Client: My target is the immunity protein Imm1 from Pseudonocardiaceae, possibly just one domain of it: MGDIRIRSWHGQKADSEVVEGASESQLRDAIDALDNKVTTEVTVDQADGSYLSIGGGAGRYHVSYGNSEDEYFTLQDESRSGGEEKLVTGGQLGVFDAASVVGKSLAVRAAATFLESGRLDDSLTWKES

My starting design is a 63-residue minibinder: MEFKYKDYIFELDRVIIFNGKKFYQSYAIPIGSDDKYLALVTKDKKGKPKEIYFNGKLKIKLQ

Structure prediction before any mutation:
């Protein structure tokens, strides 16, 4: 059972909403709220200190995992090879490898598995960073 | 971890992957304020804050 945090930026000022013990429905709503402009970060936090961070929005997402053992992974969509894409994540405009930018269904699938199990979906492709 | 620079206190939070690199997500807190602004911070090899990014752009080198 995990908590989610939804963050929005008004200029550089950040506002946060926390949902403790979040349901999958609440997670889907949070990801739906990502708009690649104002609301640009959803995190899922587990009690063991591991977390999933979802940025971007409006059809294009960056999903990364981190834990207390300093292991970090980024969700990949290998069908999106070549080039770079701009996304707003965590209130910051960034430039990301195209393969590390995924659609909503992959983002939701990865996030739902992590919310439920605290584990990465091993049927998906993760790149260690 | 916290550090002070000019009129802000920076509270470092978790590592995120941004621009294909590891950054510490950080809260920049104006002194005397409850407001929090997001910045990204890098560390040097000794674990000391090195660079501060606002809006995805390098704004401050601390070394």

Where does it sit?

Consultant: Mostly against the target's strands, including Arg5, Arg7, Trp9, Glu41, Tyr51, Tyr72 and Gln92 to Phe96, plus loop residues such as Gln12. All structures and outcomes here are computed, with nothing measured. Each swap changes the binder and is judged against the working design, the best so far.

Client: Gln63, in a loop, has no steady target contact. What does Gln63 to Asn do to binding?

Consultant: Neutral, by prediction. Asn makes no lasting contact either, so Gln stays.

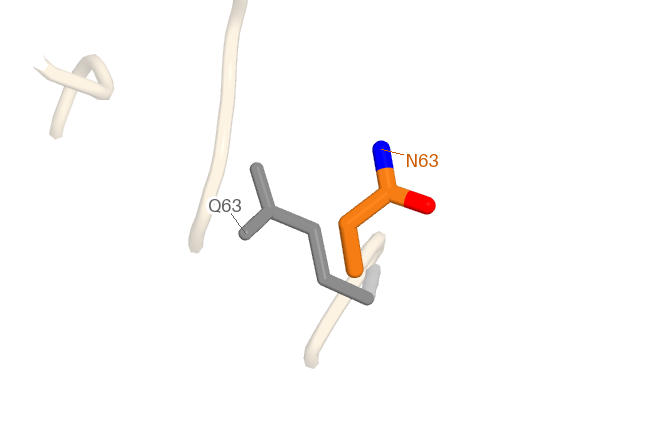
Gln63 to Asn, with the old side chain gray and the new orange; target residues, blue in close-ups, are too distant to appear. Throughout, dashed lines are the polar contacts of just the one model drawn; some don't hold up in repeat predictions, and the text doesn't count them.

Client: Leu38 lies against target Trp9 and pairs backbones with Gln12, while Phe54, on the next strand, grazes target Gln12 and Gln92. Could Leu38 to Ser with Phe54 to Tyr tighten the hold?

Consultant: Yes, a tighter hold is predicted, and both enter the working design. Ser38 keeps those contacts and adds hydrogen bonds to target Gln92 and the Gly90 backbone. Tyr54 settles against Gln12 and Gln92. A small hydroxyl may suit this polar spot, but the swaps share the credit.

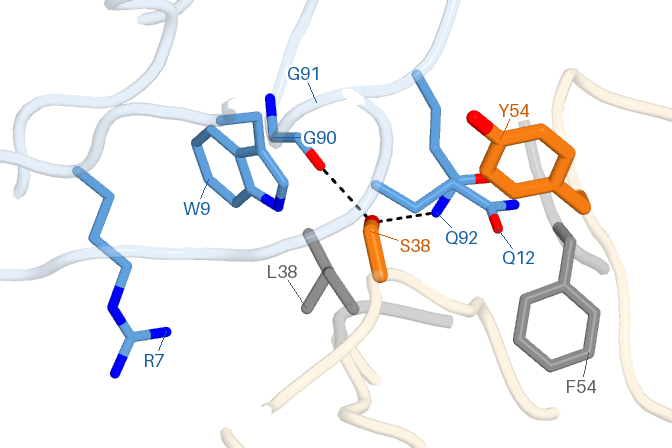
Leu38 to Ser and Phe54 to Tyr near target Trp9, Gln12, Gly90 and Gln92.

Client: Evaluate Ser38 to Leu, replacing that partner of target Gly90 and Gln92 while keeping Tyr54.

Consultant: Predicted affinity decreases, and the binder has no reliable placement. Ser38 therefore matters alongside Tyr54, probably through its hydroxyl, and stays.

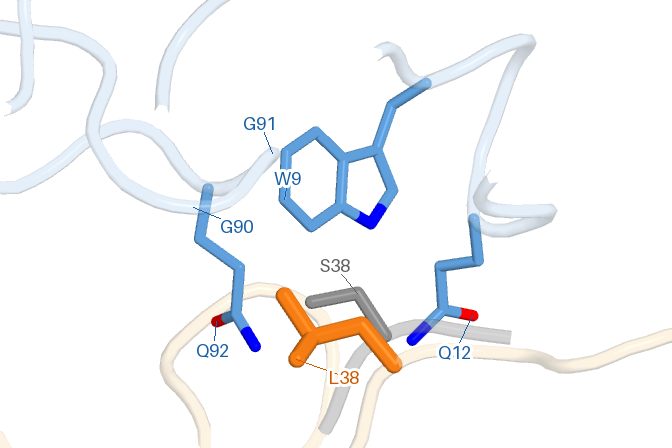
Ser38 to Leu beside target Trp9, Gly90 and Gln92.

Client: Is Ser38 to Leu plus Lys46 to Asp an improvement or a regression? Loop residue Lys46 has no steady target contact.

Consultant: A predicted regression, again without a trustworthy pose. Leu38 alone already loses ground, so this says little about Asp46.

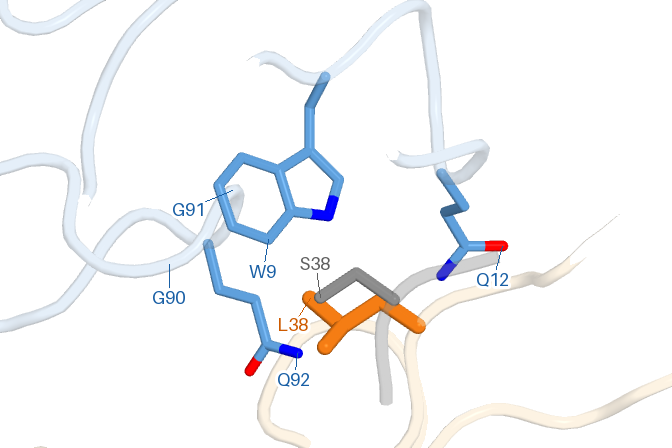
Ser38 to Leu, from the paired swap, near target Trp9 and Gln92.

Client: Strand residue Val15 hydrogen-bonds through its backbone to target Tyr51 and rests on Tyr72. What is the effect of Val15 to Phe?

Consultant: Negative, in the prediction. No dependable pose emerges; the ring may be too bulky beside those tyrosines.

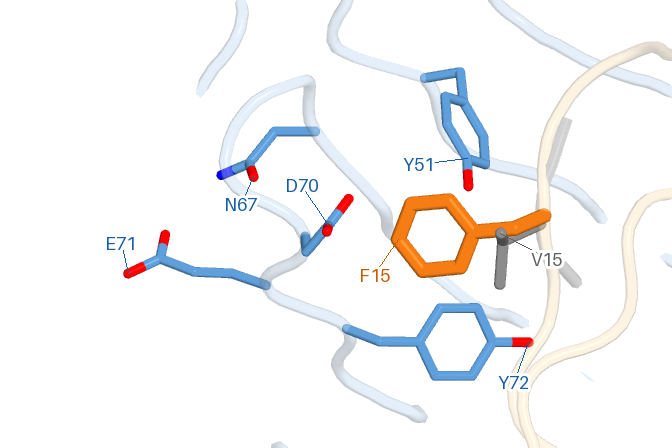
Val15 to Phe near target Tyr51 and Tyr72.

Client: In the loops, Asp35 salt-bridges to target Lys13, and Asn55 hydrogen-bonds with target Gln92 and the Leu93 backbone. Could Asp35 to Phe with Asn55 to Tyr strengthen the grip?

Consultant: No, a looser grip is expected, with the placement uncertain. Phe cannot form that salt bridge, and Tyr may fit poorly, but either could be responsible.

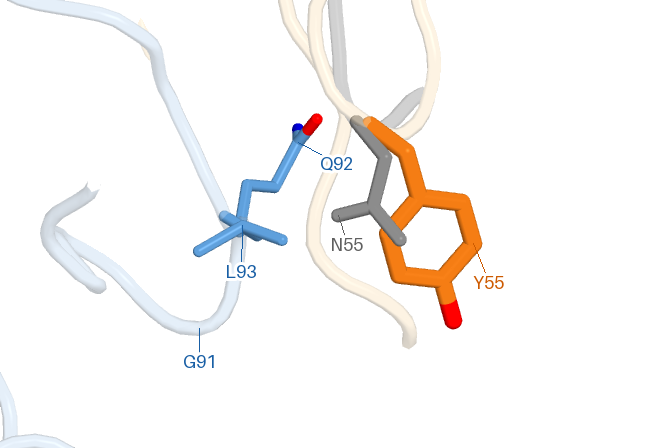
Asn55 to Tyr beside target Gly91, Gln92 and Leu93.

Client: Loop residue Asn19 hydrogen-bonds to the backbone of target Val95. How does Asn19 to Gln affect affinity?

Consultant: Computed affinity increases, and Gln19 joins the working design. It keeps the bond and also lies against target Gly94 and Val95, probably thanks to its extra methylene.

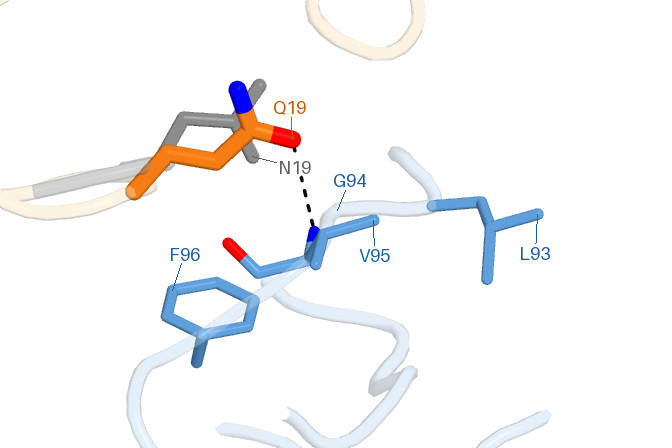
Asn19 to Gln beside target Gly94 and Val95.

Client: Gln19 and Asn55 both bond to that stretch of target backbone. Is Gln19 to His with Asn55 to Glu a step forward or back?

Consultant: A large predicted step back, with no credible pose. Both amides go, plausibly taking their backbone bonds with them, though I cannot divide the blame.

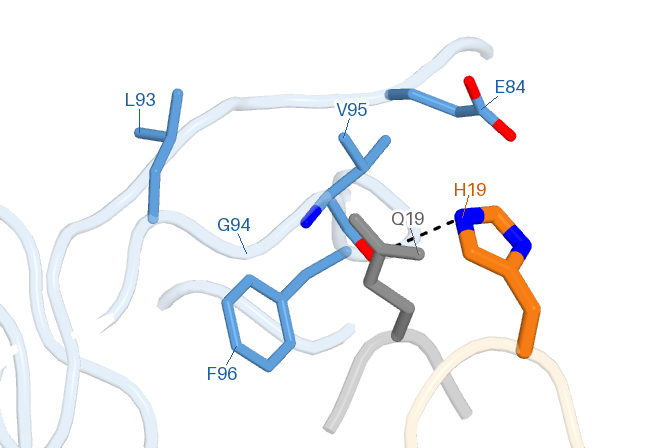
Gln19 to His near target Leu93, Gly94 and Val95.

Client: Strand residue Gln25 hydrogen-bonds to target Glu41. Your verdict on Gln25 to Arg?

Consultant: Positive, as modelled, so Arg25 is carried forward. It forms a salt bridge with Glu41 and touches target Gly90, which apparently outweighs the like charge of nearby target Arg7.

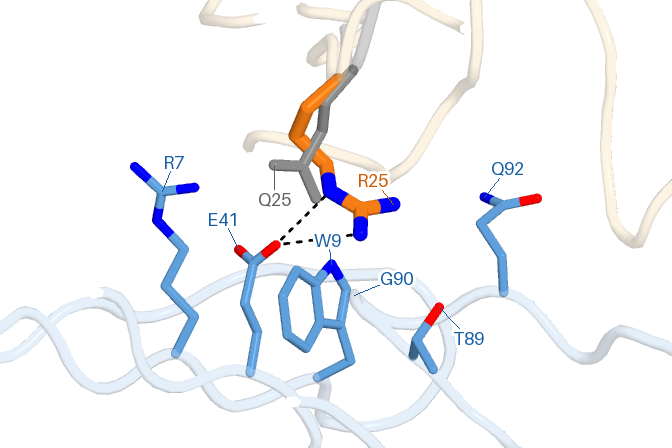
Gln25 to Arg among target Arg7, Glu41 and Gly90.

Client: Loop residue Gly56 only brushes target Leu93. Could Gly56 to Asn give a firmer hold?

Consultant: No, the predicted hold loosens. Asn56 merely skims the target, while binder Asn55 loses Leu93 and Tyr54 comes away from Gln92. The loop may need glycine's flexibility.

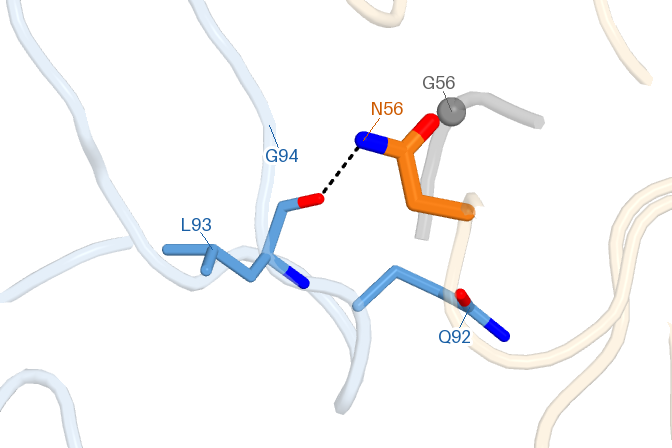
Gly56 to Asn near target Gln92, Leu93 and Gly94.

Client: Ser38 now touches target Trp9 and Gly91 and bonds to Gln12, Gly90 and Gln92. Evaluate Ser38 to Lys.

Consultant: Predicted affinity falls sharply. Lys bonds to the Gly91 backbone but gives up serine's hydrogen bonds, and binder Asp13 loses its salt bridge to target Arg5. As with Leu, a larger side chain seems ill suited here.

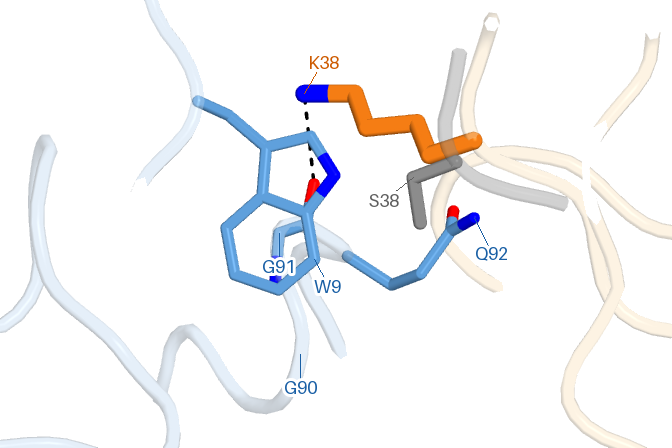
Ser38 to Lys beside target Trp9, Gly90, Gly91 and Gln92.

Client: Strand residue Tyr37 leans on target Gln12 and Lys13. Is Tyr37 to Glu a gain or a loss?

Consultant: A predicted gain, and the working design takes it. Glu37 touches only Gln12, whose backbone pairing shifts from binder Ser38 to Lys36. No salt bridge from Glu37 to Lys13 appears, so the contacts don't clearly explain the gain.

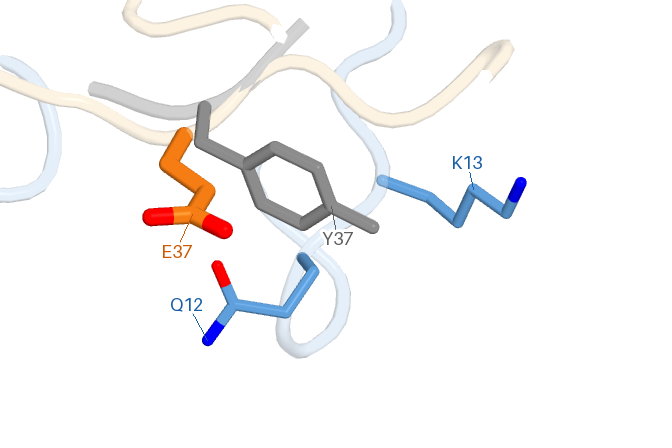
Tyr37 to Glu beside target Gln12 and Lys13.

Client: Val15 still meets target Tyr51 and Tyr72. What does Val15 to Phe do on this background?

Consultant: The predicted effect is strongly negative. Phe keeps both contacts and reaches target Asp70, but binder Ile17 loses His62 and Ser64, and binder Phe18 loses Gln92. The ring seems to displace its own strand.

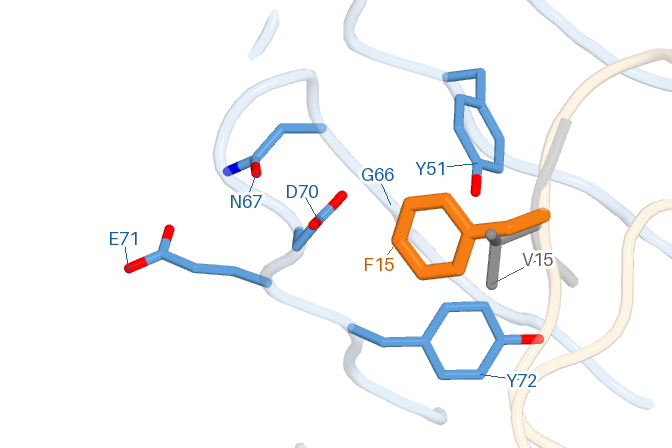
Val15 to Phe near target Tyr51, Asp70 and Tyr72.

Client: Could Val15 to Phe and Ser38 to Leu together, at the target's tyrosines and its Gln92 patch, tighten the hold?

Consultant: No, a far looser hold is predicted, with no convincing placement. Each is unfavorable alone, and combining them rescues neither.

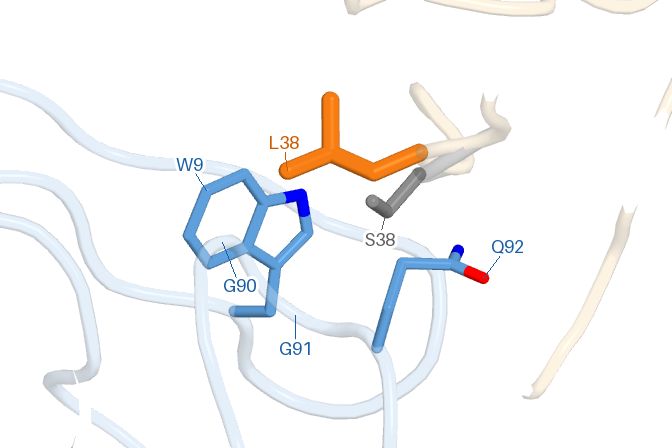
Ser38 to Leu, laid onto the earlier design's pose, near target Trp9 and Gln92.

Client: Evaluate Val15 to Ala, beside those tyrosines, with Lys36 to Arg, in the loop that pairs backbones with target Gln12.

Consultant: Modelled affinity increases, and both are kept. Ala15 preserves valine's contacts with less bulk. Arg36 retains the pairing, adds a backbone hydrogen bond to target Trp9 and lies against Ala14. Either swap could supply the gain.

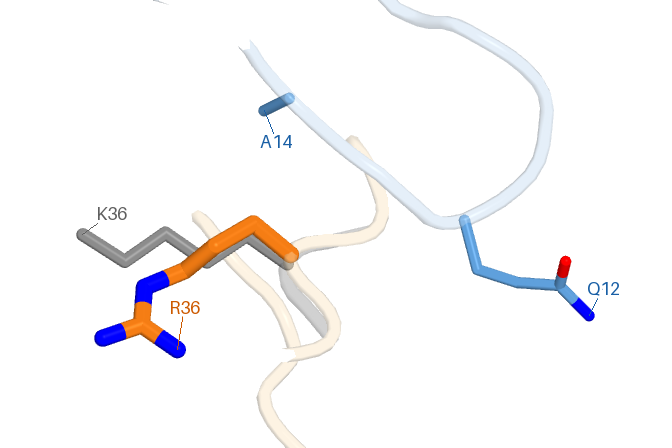
Lys36 to Arg beside target Gln12 and Ala14.

Client: Strand residue Phe18 sits against target Gln92, Gly94 and Phe96. Is Phe18 to Leu an improvement or a regression?

Consultant: A large predicted regression, leaving the pose unresolved. Leu is hydrophobic too, so the ring's broad, flat shape probably matters.

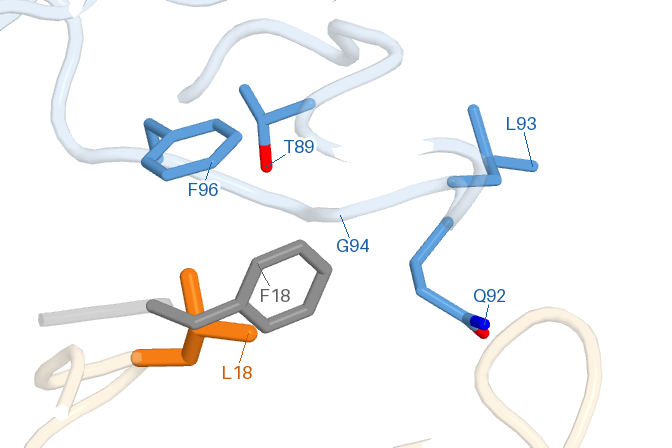
Phe18 to Leu near target Gln92, Gly94 and Phe96.

Client: And the effect of Phe18 to Gln, on that same patch?

Consultant: Negative, by prediction. Gln18 retains only target Phe96, and binder Gln19 trades its Val95 backbone bond for bonds to Glu84 and Asp97. Again the ring seems needed to cover the patch, so Phe18 stays.

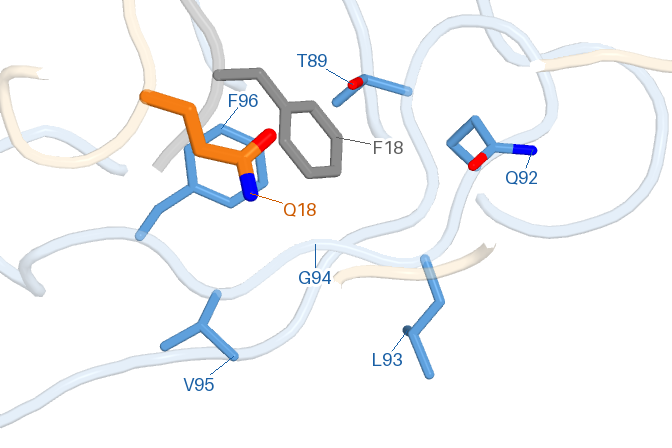
Phe18 to Gln near target Gln92, Gly94, Val95 and Phe96.

Client: Which design comes out best overall?

Consultant: The one carrying Ala15, Gln19, Arg25, Arg36, Glu37, Ser38 and Tyr54. It is predicted to bind far better than the start, with a confidently modelled interface: MEFKYKDYIFELDRAIIFQGKKFYRSYAIPIGSDDRESALVTKDKKGKPKEIYYNGKLKIKLQ

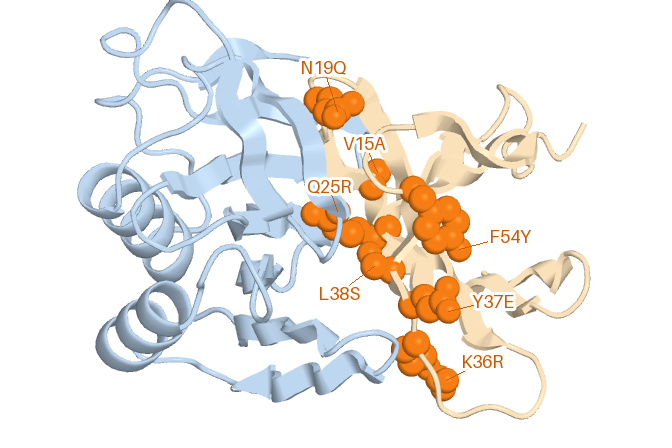
The final complex, target pale blue and binder pale orange, with side chains that differ from the start as orange spheres.

Client: So what does this target want from a binder?

Consultant: The predictions favor close coverage of its Gly90 to Phe96 stretch: a small hydroxyl at binder position 38, an aromatic ring at 18, and Gln at 19 reaching the Val95 backbone. They also favor Arg at 25 facing target Glu41, Glu over Tyr at 37, and a small side chain at 15 beside target Tyr51 and Tyr72.

Binder Asp13, Arg14 and Asp35 form modelled salt bridges with target Arg5, Asp45 and Lys13 respectively, and binder Asn55 bonds to Gln92 and Leu93, but none is varied alone. Ala15, Arg36 and Tyr54 likewise arrive only in pairs.

The predictions argue against bulk at 15 or 38, Leu or Gln in place of the ring at 18, and Asn in place of Gly56.